Biochemist: What sequences are we starting from?

Structural biologist: The target is archaeal 50S ribosomal protein L6: MKKHIKVAIEIPKGVIITREGSAIKVKGPKGEIKRETGTRSVEILISQESITLEREKATKREKSKMFSLRAHINNAIRNVQQSSSYKLKICASHFPMNVTVQKGVLTIKNFVGEKVPRVMKLPQNVEVAVSGDTITVTGTDGETVGRTAGLIEQFSQVKEKDRRIFQDGIYIVEKEGVQV

The starting design is a 71-residue minibinder: GDEEEEEILETLIELVVVLAEEMADEEYSDEELREIIERLVRQQGIDPEDVSEESYEELMRVWRFVKEQQQ

The predicted pose of the binder on its target:
Amino acid sequence: MKKHIKVAIEIPKGVIITREGSAIKVKGPKGEIKRETGTRSVEILISQESITLEREKATKREKSKMFSLRAHINNAIRNVQQSSSYKLKICASHFPMNVTVQKGVLTIKNFVGEKVPRVMKLPQNVEVAVSGDTITVTGTDGETVGRTAGLIEQFSQVKEKDRRIFQDGIYIVEKEGVQV
Amino acid sequence: GDEEEEEILETLIELVVVLAEEMADEEYSDEELREIIERLVRQQGIDPEDVSEESYEELMRVWRFVKEQQQ
């Protein structure tokens, strides 16, 4: 059965939604997100207060695409209003390590006494800040934030060593505000 | 592929620049510098044997260029 389907999404204060070709850009206080609509059969009307998805005589497949797109837009609105955050702890016992971030590259000096620093390129859509013995990874895309934090933890592993004996490293201690 | 190798080299160049800036102003022989760059390659999870000799020559040239600019 084909039905007329109209779905409206309220745009919260501080969020701006614009259309760029086949994609929608959602901008908010914590950043911006771009999403492909994936369809040309659904009418998309954007105002200052709402975004409306509409299809007259929607097929079953079109209905599914509309609700999927609605979910993506709602997620984008939520994500630009609050950022994802991971915290990592710098743990060193015998060799104090120095961790810095410059020009999108994380550098670890003196890791277990290594003379050649370890250097790792960071994704551009995350912010990585080092304060004391804590590293904070933030961004609007939680998947990228989490992946970046995991890569930093993995990058700081002592090769060929039992971690119970060699506990030097950088470890995730907080995911999205929850201690782990 | 060739595109993947090019992207890896571009990343390694960026890292060599940072590494050269962070390490002391010590003159390294070509052999010593090669070992440092191989260690960098291993840090990235790449087998040093999978990086071409031409790429190593480029990375070594980048290192020495950075050191010249610091003087």

All structures here are models, and the effects on binding are estimates that no experiment has tested.

Biochemist: What does the site look like?

Structural biologist: Residues numbered 100 and above are the target's, and lower numbers are the binder's. The target offers nonpolar Val105 and Val119 on strands and Val116 and Pro117 in a loop, with charged Lys109, Arg118 and Lys121 nearby. The binder approaches with its first two helices. Each swap is made in the best design so far, the parent sequence, and compared with it.

Biochemist: What does Gln43→Arg do, in helix 2?

Structural biologist: Predicted affinity is about the same, so the parent sequence stays. Gln43 hydrogen-bonds to the backbone of Pro117 and Val119 and rests against Arg118 and Phe155. Arginine trades those bonds and the Phe155 contact for a salt bridge to Glu114, while bringing positive charge close to Arg118. The gains and losses may cancel.

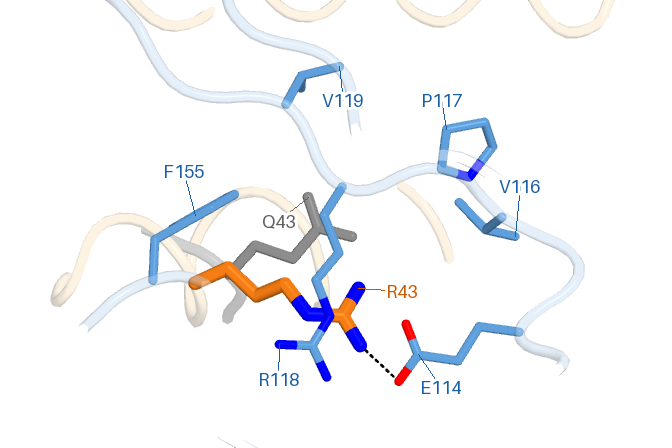
Gln43→Arg near Glu114, Pro117, Arg118 and Val119, with the old side chain gray, the new one orange and target residues blue. Only one of the repeated predictions is pictured each time, with dashes for its possible hydrogen bonds; a bond that most other predictions lack is treated as absent in the text.

Biochemist: And Glu14→Asp, in helix 1?

Structural biologist: Computed binding holds level, and Glu14 stays. Aspartate is a carbon shorter but still forms the salt bridge to Lys121, which suggests that the charge matters more than the exact reach.

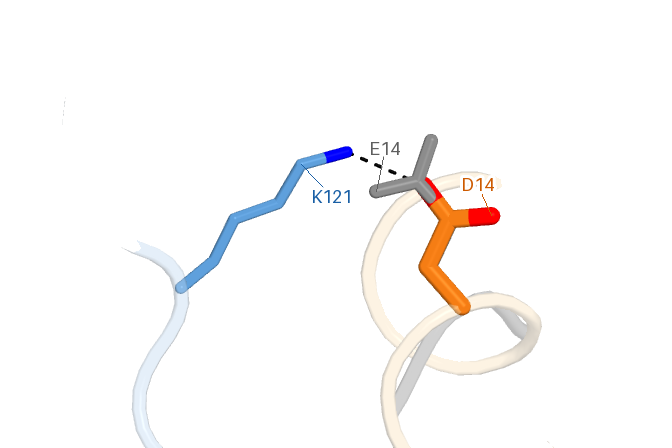
Glu14→Asp beside target Lys121.

Biochemist: What about Glu22→Trp, farther along that helix?

Structural biologist: It scores below the parent sequence and is dropped. Glu22 lies against Lys109 and pairs with its charge. Tryptophan cannot form that salt bridge, a plausible cost, but the model places this design too uncertainly to say what the ring touches.

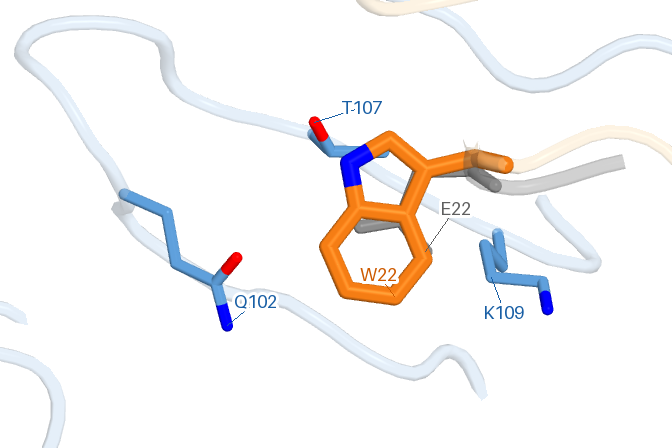
Glu22→Trp with target Gln102, Thr107 and Lys109.

Biochemist: How does Arg39→Met fare, in helix 2?

Structural biologist: Predicted affinity increases, and this becomes the parent sequence. Both side chains lean on Val116, so the contacts alone don't explain the gain. Methionine may be a better neighbor for valine because it is flexible and nonpolar, and it removes a positive charge facing a site rich in lysine and arginine.

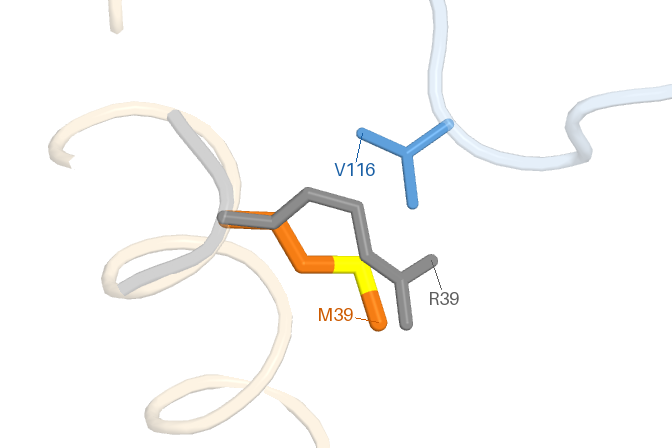
Arg39→Met against target Val116.

Biochemist: With Met39 in place, what does Gln43→Arg do?

Structural biologist: Computed binding goes down sharply, so Gln43 stays. Arginine removes the amide that bonds to the target's backbone, and no reliable pose emerges to show any compensation. The same swap is neutral alongside Arg39, so its effect seems to depend on context, in a way the contacts don't reveal.

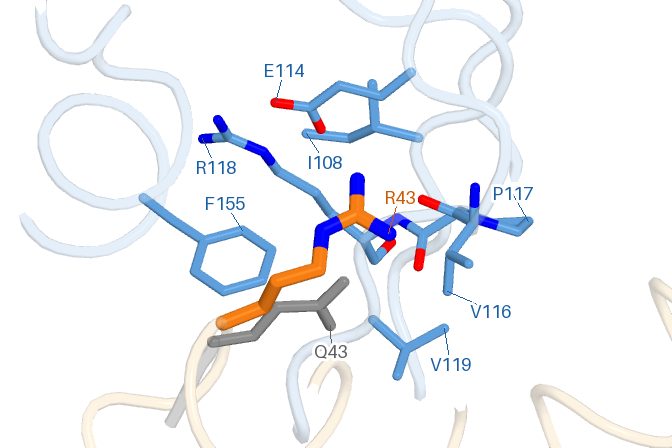
Gln43→Arg laid onto the parent's pose, near target Glu114, Pro117, Arg118 and Val119.

Biochemist: And next door, Gln44→Asn?

Structural biologist: That design is inferior by the score and is set aside. Asparagine keeps the hydrogen bond to the Val119 backbone, but Gln43 loses its bonds to Pro117 and Val119, and Met39 leaves Val116, although Leu40 gains contact with Val119. Perhaps the helix shifts so that the shorter amide can reach, at its neighbors' expense.

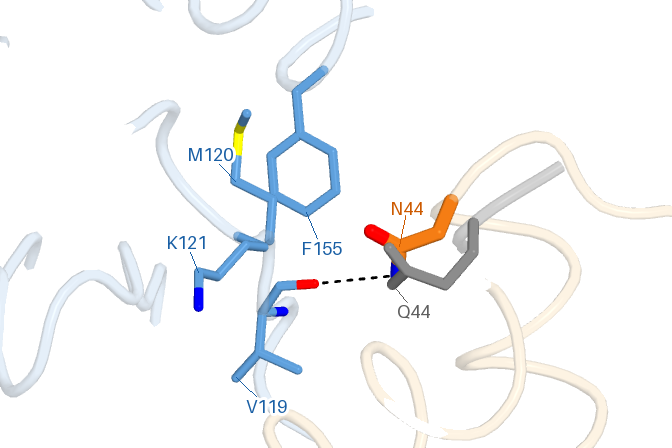
Gln44→Asn near target Val119, Met120, Lys121 and Phe155.

Biochemist: What happens with Leu40→Val, also in helix 2?

Structural biologist: It outperforms the parent sequence in silico and takes its place. Leu40 only grazes Val119, whereas the smaller valine settles against it. Helix 1 adjusts too: Leu19 gains Val119 and Val18 gains Lys103, while Leu19 and Met23 lose Val116, and Glu22 loses Thr107. My inference is that a compact side chain lets both helices close around Val119.

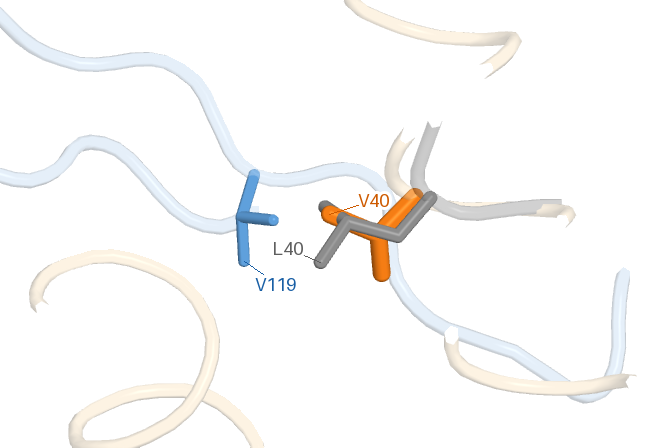
Leu40→Val beside target Val119.

Biochemist: How does Gln43→Arg behave with both Met39 and Val40?

Structural biologist: It scores far below the parent sequence and is discarded. Again the glutamine's backbone bonds are given up, and the binder cannot be placed with confidence. Val40 evidently does not restore the tolerance for arginine seen in the starting design.

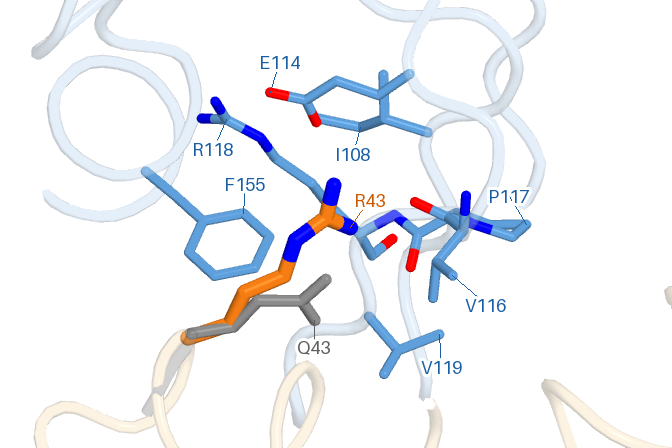
Gln43→Arg laid onto the Val40 parent's pose, with target Glu114, Pro117, Arg118 and Val119.

Biochemist: What about Asp50→Glu, in a loop?

Structural biologist: Predicted affinity is essentially unchanged, and Asp50 remains. Neither acid makes lasting contact with the target. A hydrogen bond appears elsewhere, from Glu21 to Gln102, without an evident benefit.

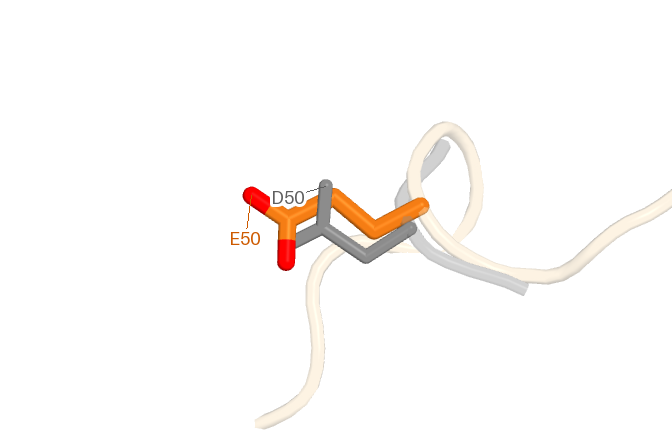
Asp50→Glu, with no target residue close enough to draw.

Biochemist: And Gln44→Asn in the current parent sequence?

Structural biologist: Computed binding goes down, so we keep Gln44. Asn44 still reaches the Val119 backbone, and Met23 regains Val116, but Gln43 loses its bond to Pro117. That loss is common to both asparagine designs, suggesting that the length of Gln44 helps keep its neighbor aligned.

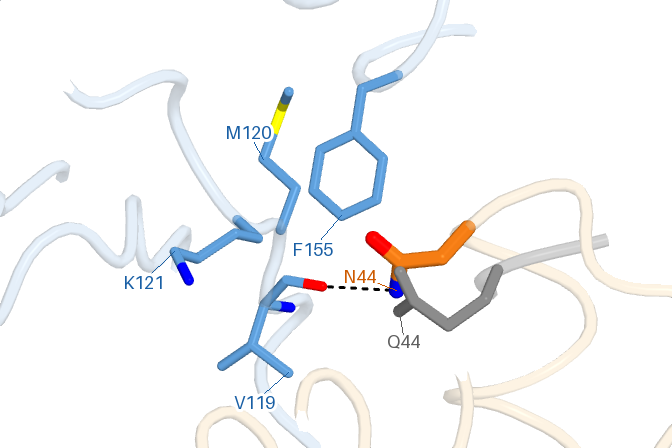
Gln44→Asn in the Val40 design, near target Val119, Met120, Lys121 and Phe155.

Biochemist: What does Gly1→Ser do, at the N-terminus?

Structural biologist: It scores level with the parent sequence and isn't adopted. Neither residue engages the target steadily, so the added hydroxyl has no partner there.

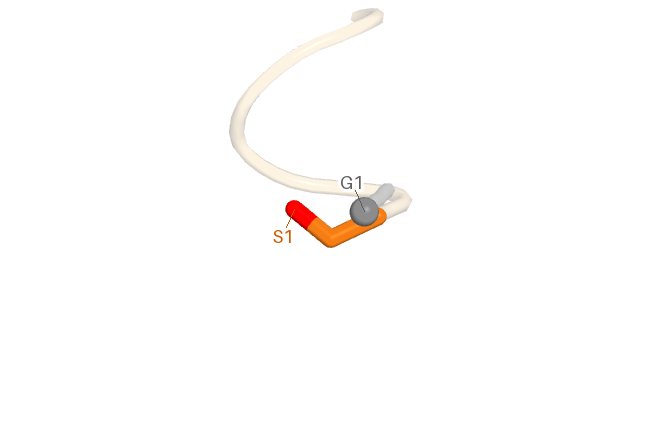
Gly1→Ser, with no target residue near enough to show.

Biochemist: How about Leu19→Met, in helix 1?

Structural biologist: Predicted affinity decreases, and Leu19 is retained. Leucine nestles against Pro117 and Val119. Methionine touches those and Val116 as well, so lost contacts aren't the explanation. Branched leucine may simply fit the space better than a longer, more flexible chain.

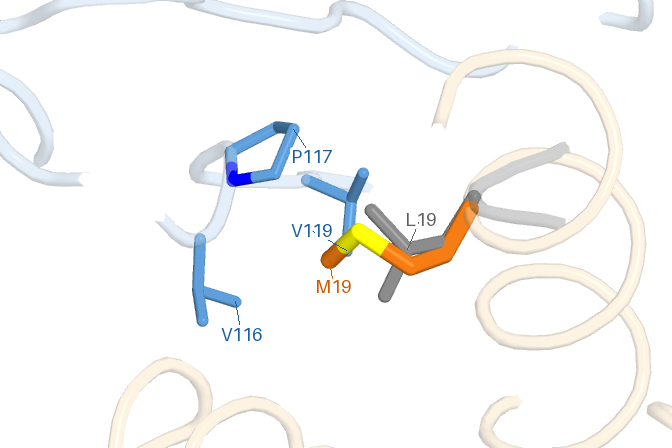
Leu19→Met with target Val116, Pro117 and Val119.

Biochemist: And Ile13→Arg, in the same helix?

Structural biologist: The two designs are on a par in silico, so the parent sequence stands. The change in chemistry is large, but neither side chain has a steady contact with the target, which probably explains the tolerance.

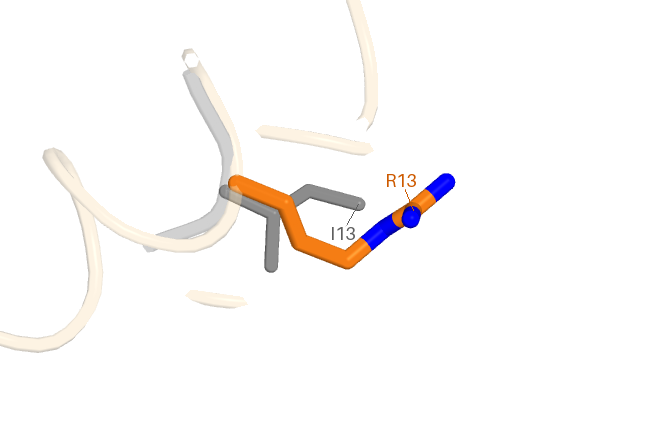
Ile13→Arg, with no target residue within drawing distance.

Biochemist: What comes of Val18→Phe, in helix 1?

Structural biologist: Computed binding goes down steeply, and Val18 stays. Valine sits against Lys103 and Val105, while the ring touches Gln102, Val105 and Val119. Meanwhile Leu19 and Val40 lose Val119, and Glu22 loses a backbone hydrogen bond with Lys109. The extra bulk appears to wedge its neighbors away from the target.

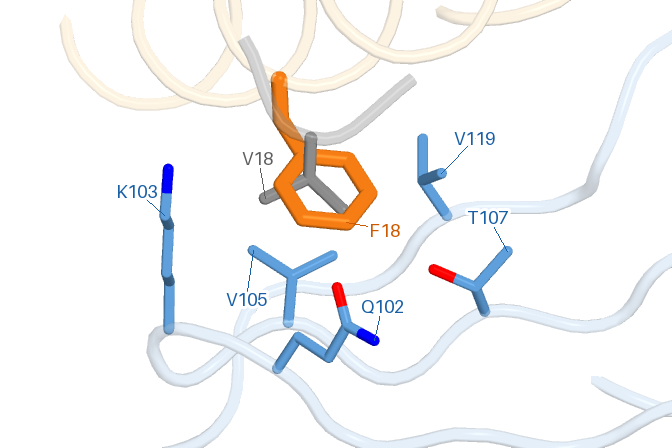
Val18→Phe among target Gln102, Lys103, Val105 and Val119.

Biochemist: And Glu14→Phe, a turn earlier?

Structural biologist: That one is far inferior by the score and isn't kept. Phenylalanine still lies along Lys121 and also reaches Val105, but the salt bridge is gone. Since aspartate keeps the bridge and is tolerated, the negative charge looks like the important feature.

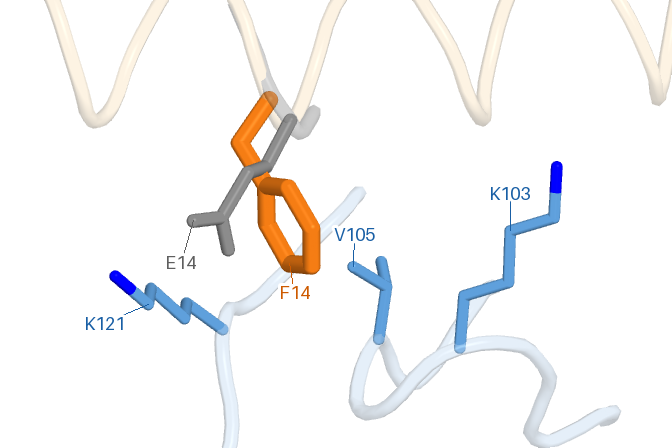
Glu14→Phe near target Lys103, Val105 and Lys121.

Biochemist: What about Met23→Tyr, in the loop after helix 1?

Structural biologist: Predicted affinity decreases greatly, so Met23 remains. Both residues touch Pro117, and the contacts don't account for the drop. A rigid ring may adapt to this spot less readily than methionine.

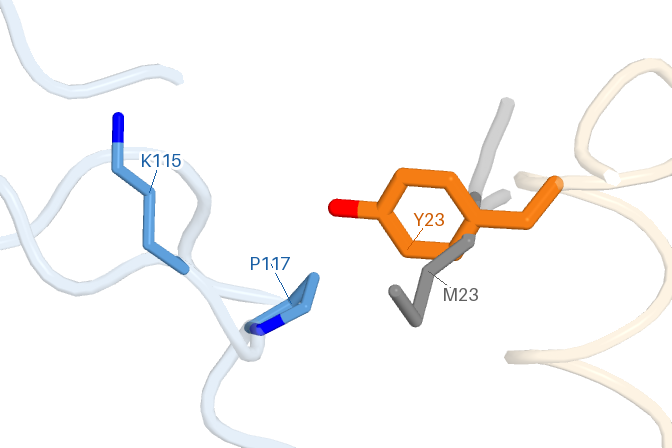
Met23→Tyr beside target Lys115 and Pro117.

Biochemist: How does Leu19→Tyr turn out?

Structural biologist: It underperforms by a wide margin in silico and is dropped. Its pose is too doubtful to tell what replaces leucine's contacts with Pro117 and Val119. Taken with the methionine design, it suggests a nonpolar space that suits leucine's shape and accommodates longer or bulkier side chains poorly.

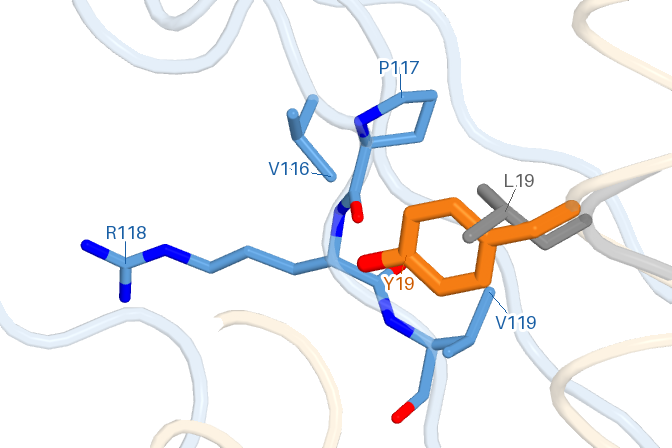
Leu19→Tyr laid onto the parent's pose, with target Val116, Pro117, Arg118 and Val119.

Biochemist: And Leu15→Phe, in helix 1?

Structural biologist: It scores far below the parent sequence, which keeps Leu15. Both side chains contact Val105, Val119, Met120 and Lys121. With the ring, however, Glu14 no longer lies against Lys121, Val40 loses Val119 and Gln43 loses Phe155. Glu22 gains a hydrogen bond to Thr100, but the likely net effect is that a larger residue props the interface open.

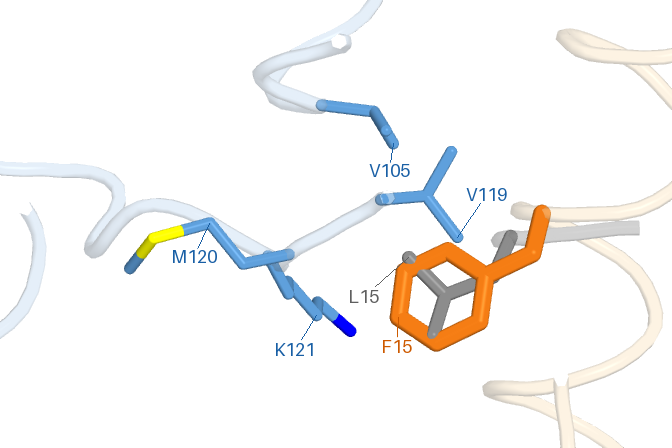
Leu15→Phe among target Val105, Val119, Met120 and Lys121.

Biochemist: Which design is best overall?

Structural biologist: The one carrying Arg39→Met and Leu40→Val. It scores far above the start, and its interface is predicted with confidence: GDEEEEEILETLIELVVVLAEEMADEEYSDEELREIIEMVVRQQGIDPEDVSEESYEELMRVWRFVKEQQQ

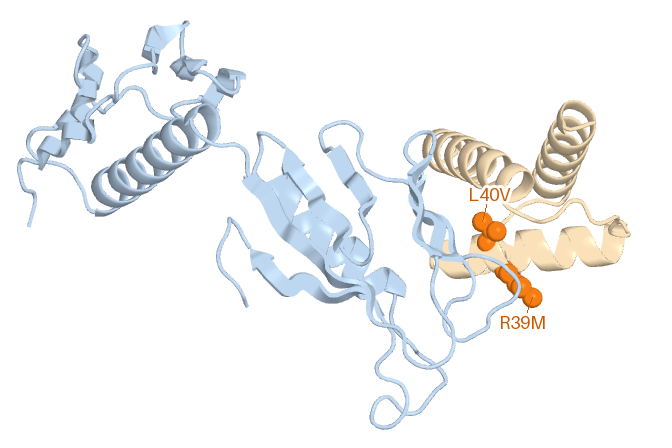
The final complex, with the target pale blue, the binder pale orange and the changed side chains, Met39 and Val40, as orange spheres.

Biochemist: So what does this target want from a binder?

Structural biologist: The predictions favor a close-fitting, aliphatic center. Binder Leu15, Leu19 and Val40 gather around target Val119, with Val18 on Val105, Met23 on Pro117, and Ile36 and Met39 on Val116. Compact valine is preferred to leucine at position 40, and methionine to arginine at 39.

Around that center, they favor acids facing the target's lysines: glutamate or aspartate at position 14 for Lys121, and glutamate at 22 for Lys109. Glutamines at 43 and 44 supply hydrogen bonds to the target's backbone at Pro117 and Val119.

They argue against aromatic rings at 14, 15, 18, 19, 22 and 23, methionine at 19, asparagine at 44, and arginine at 43 once Met39 is present. The swaps at 1, 13 and 50, away from the interface, make little difference to computed binding.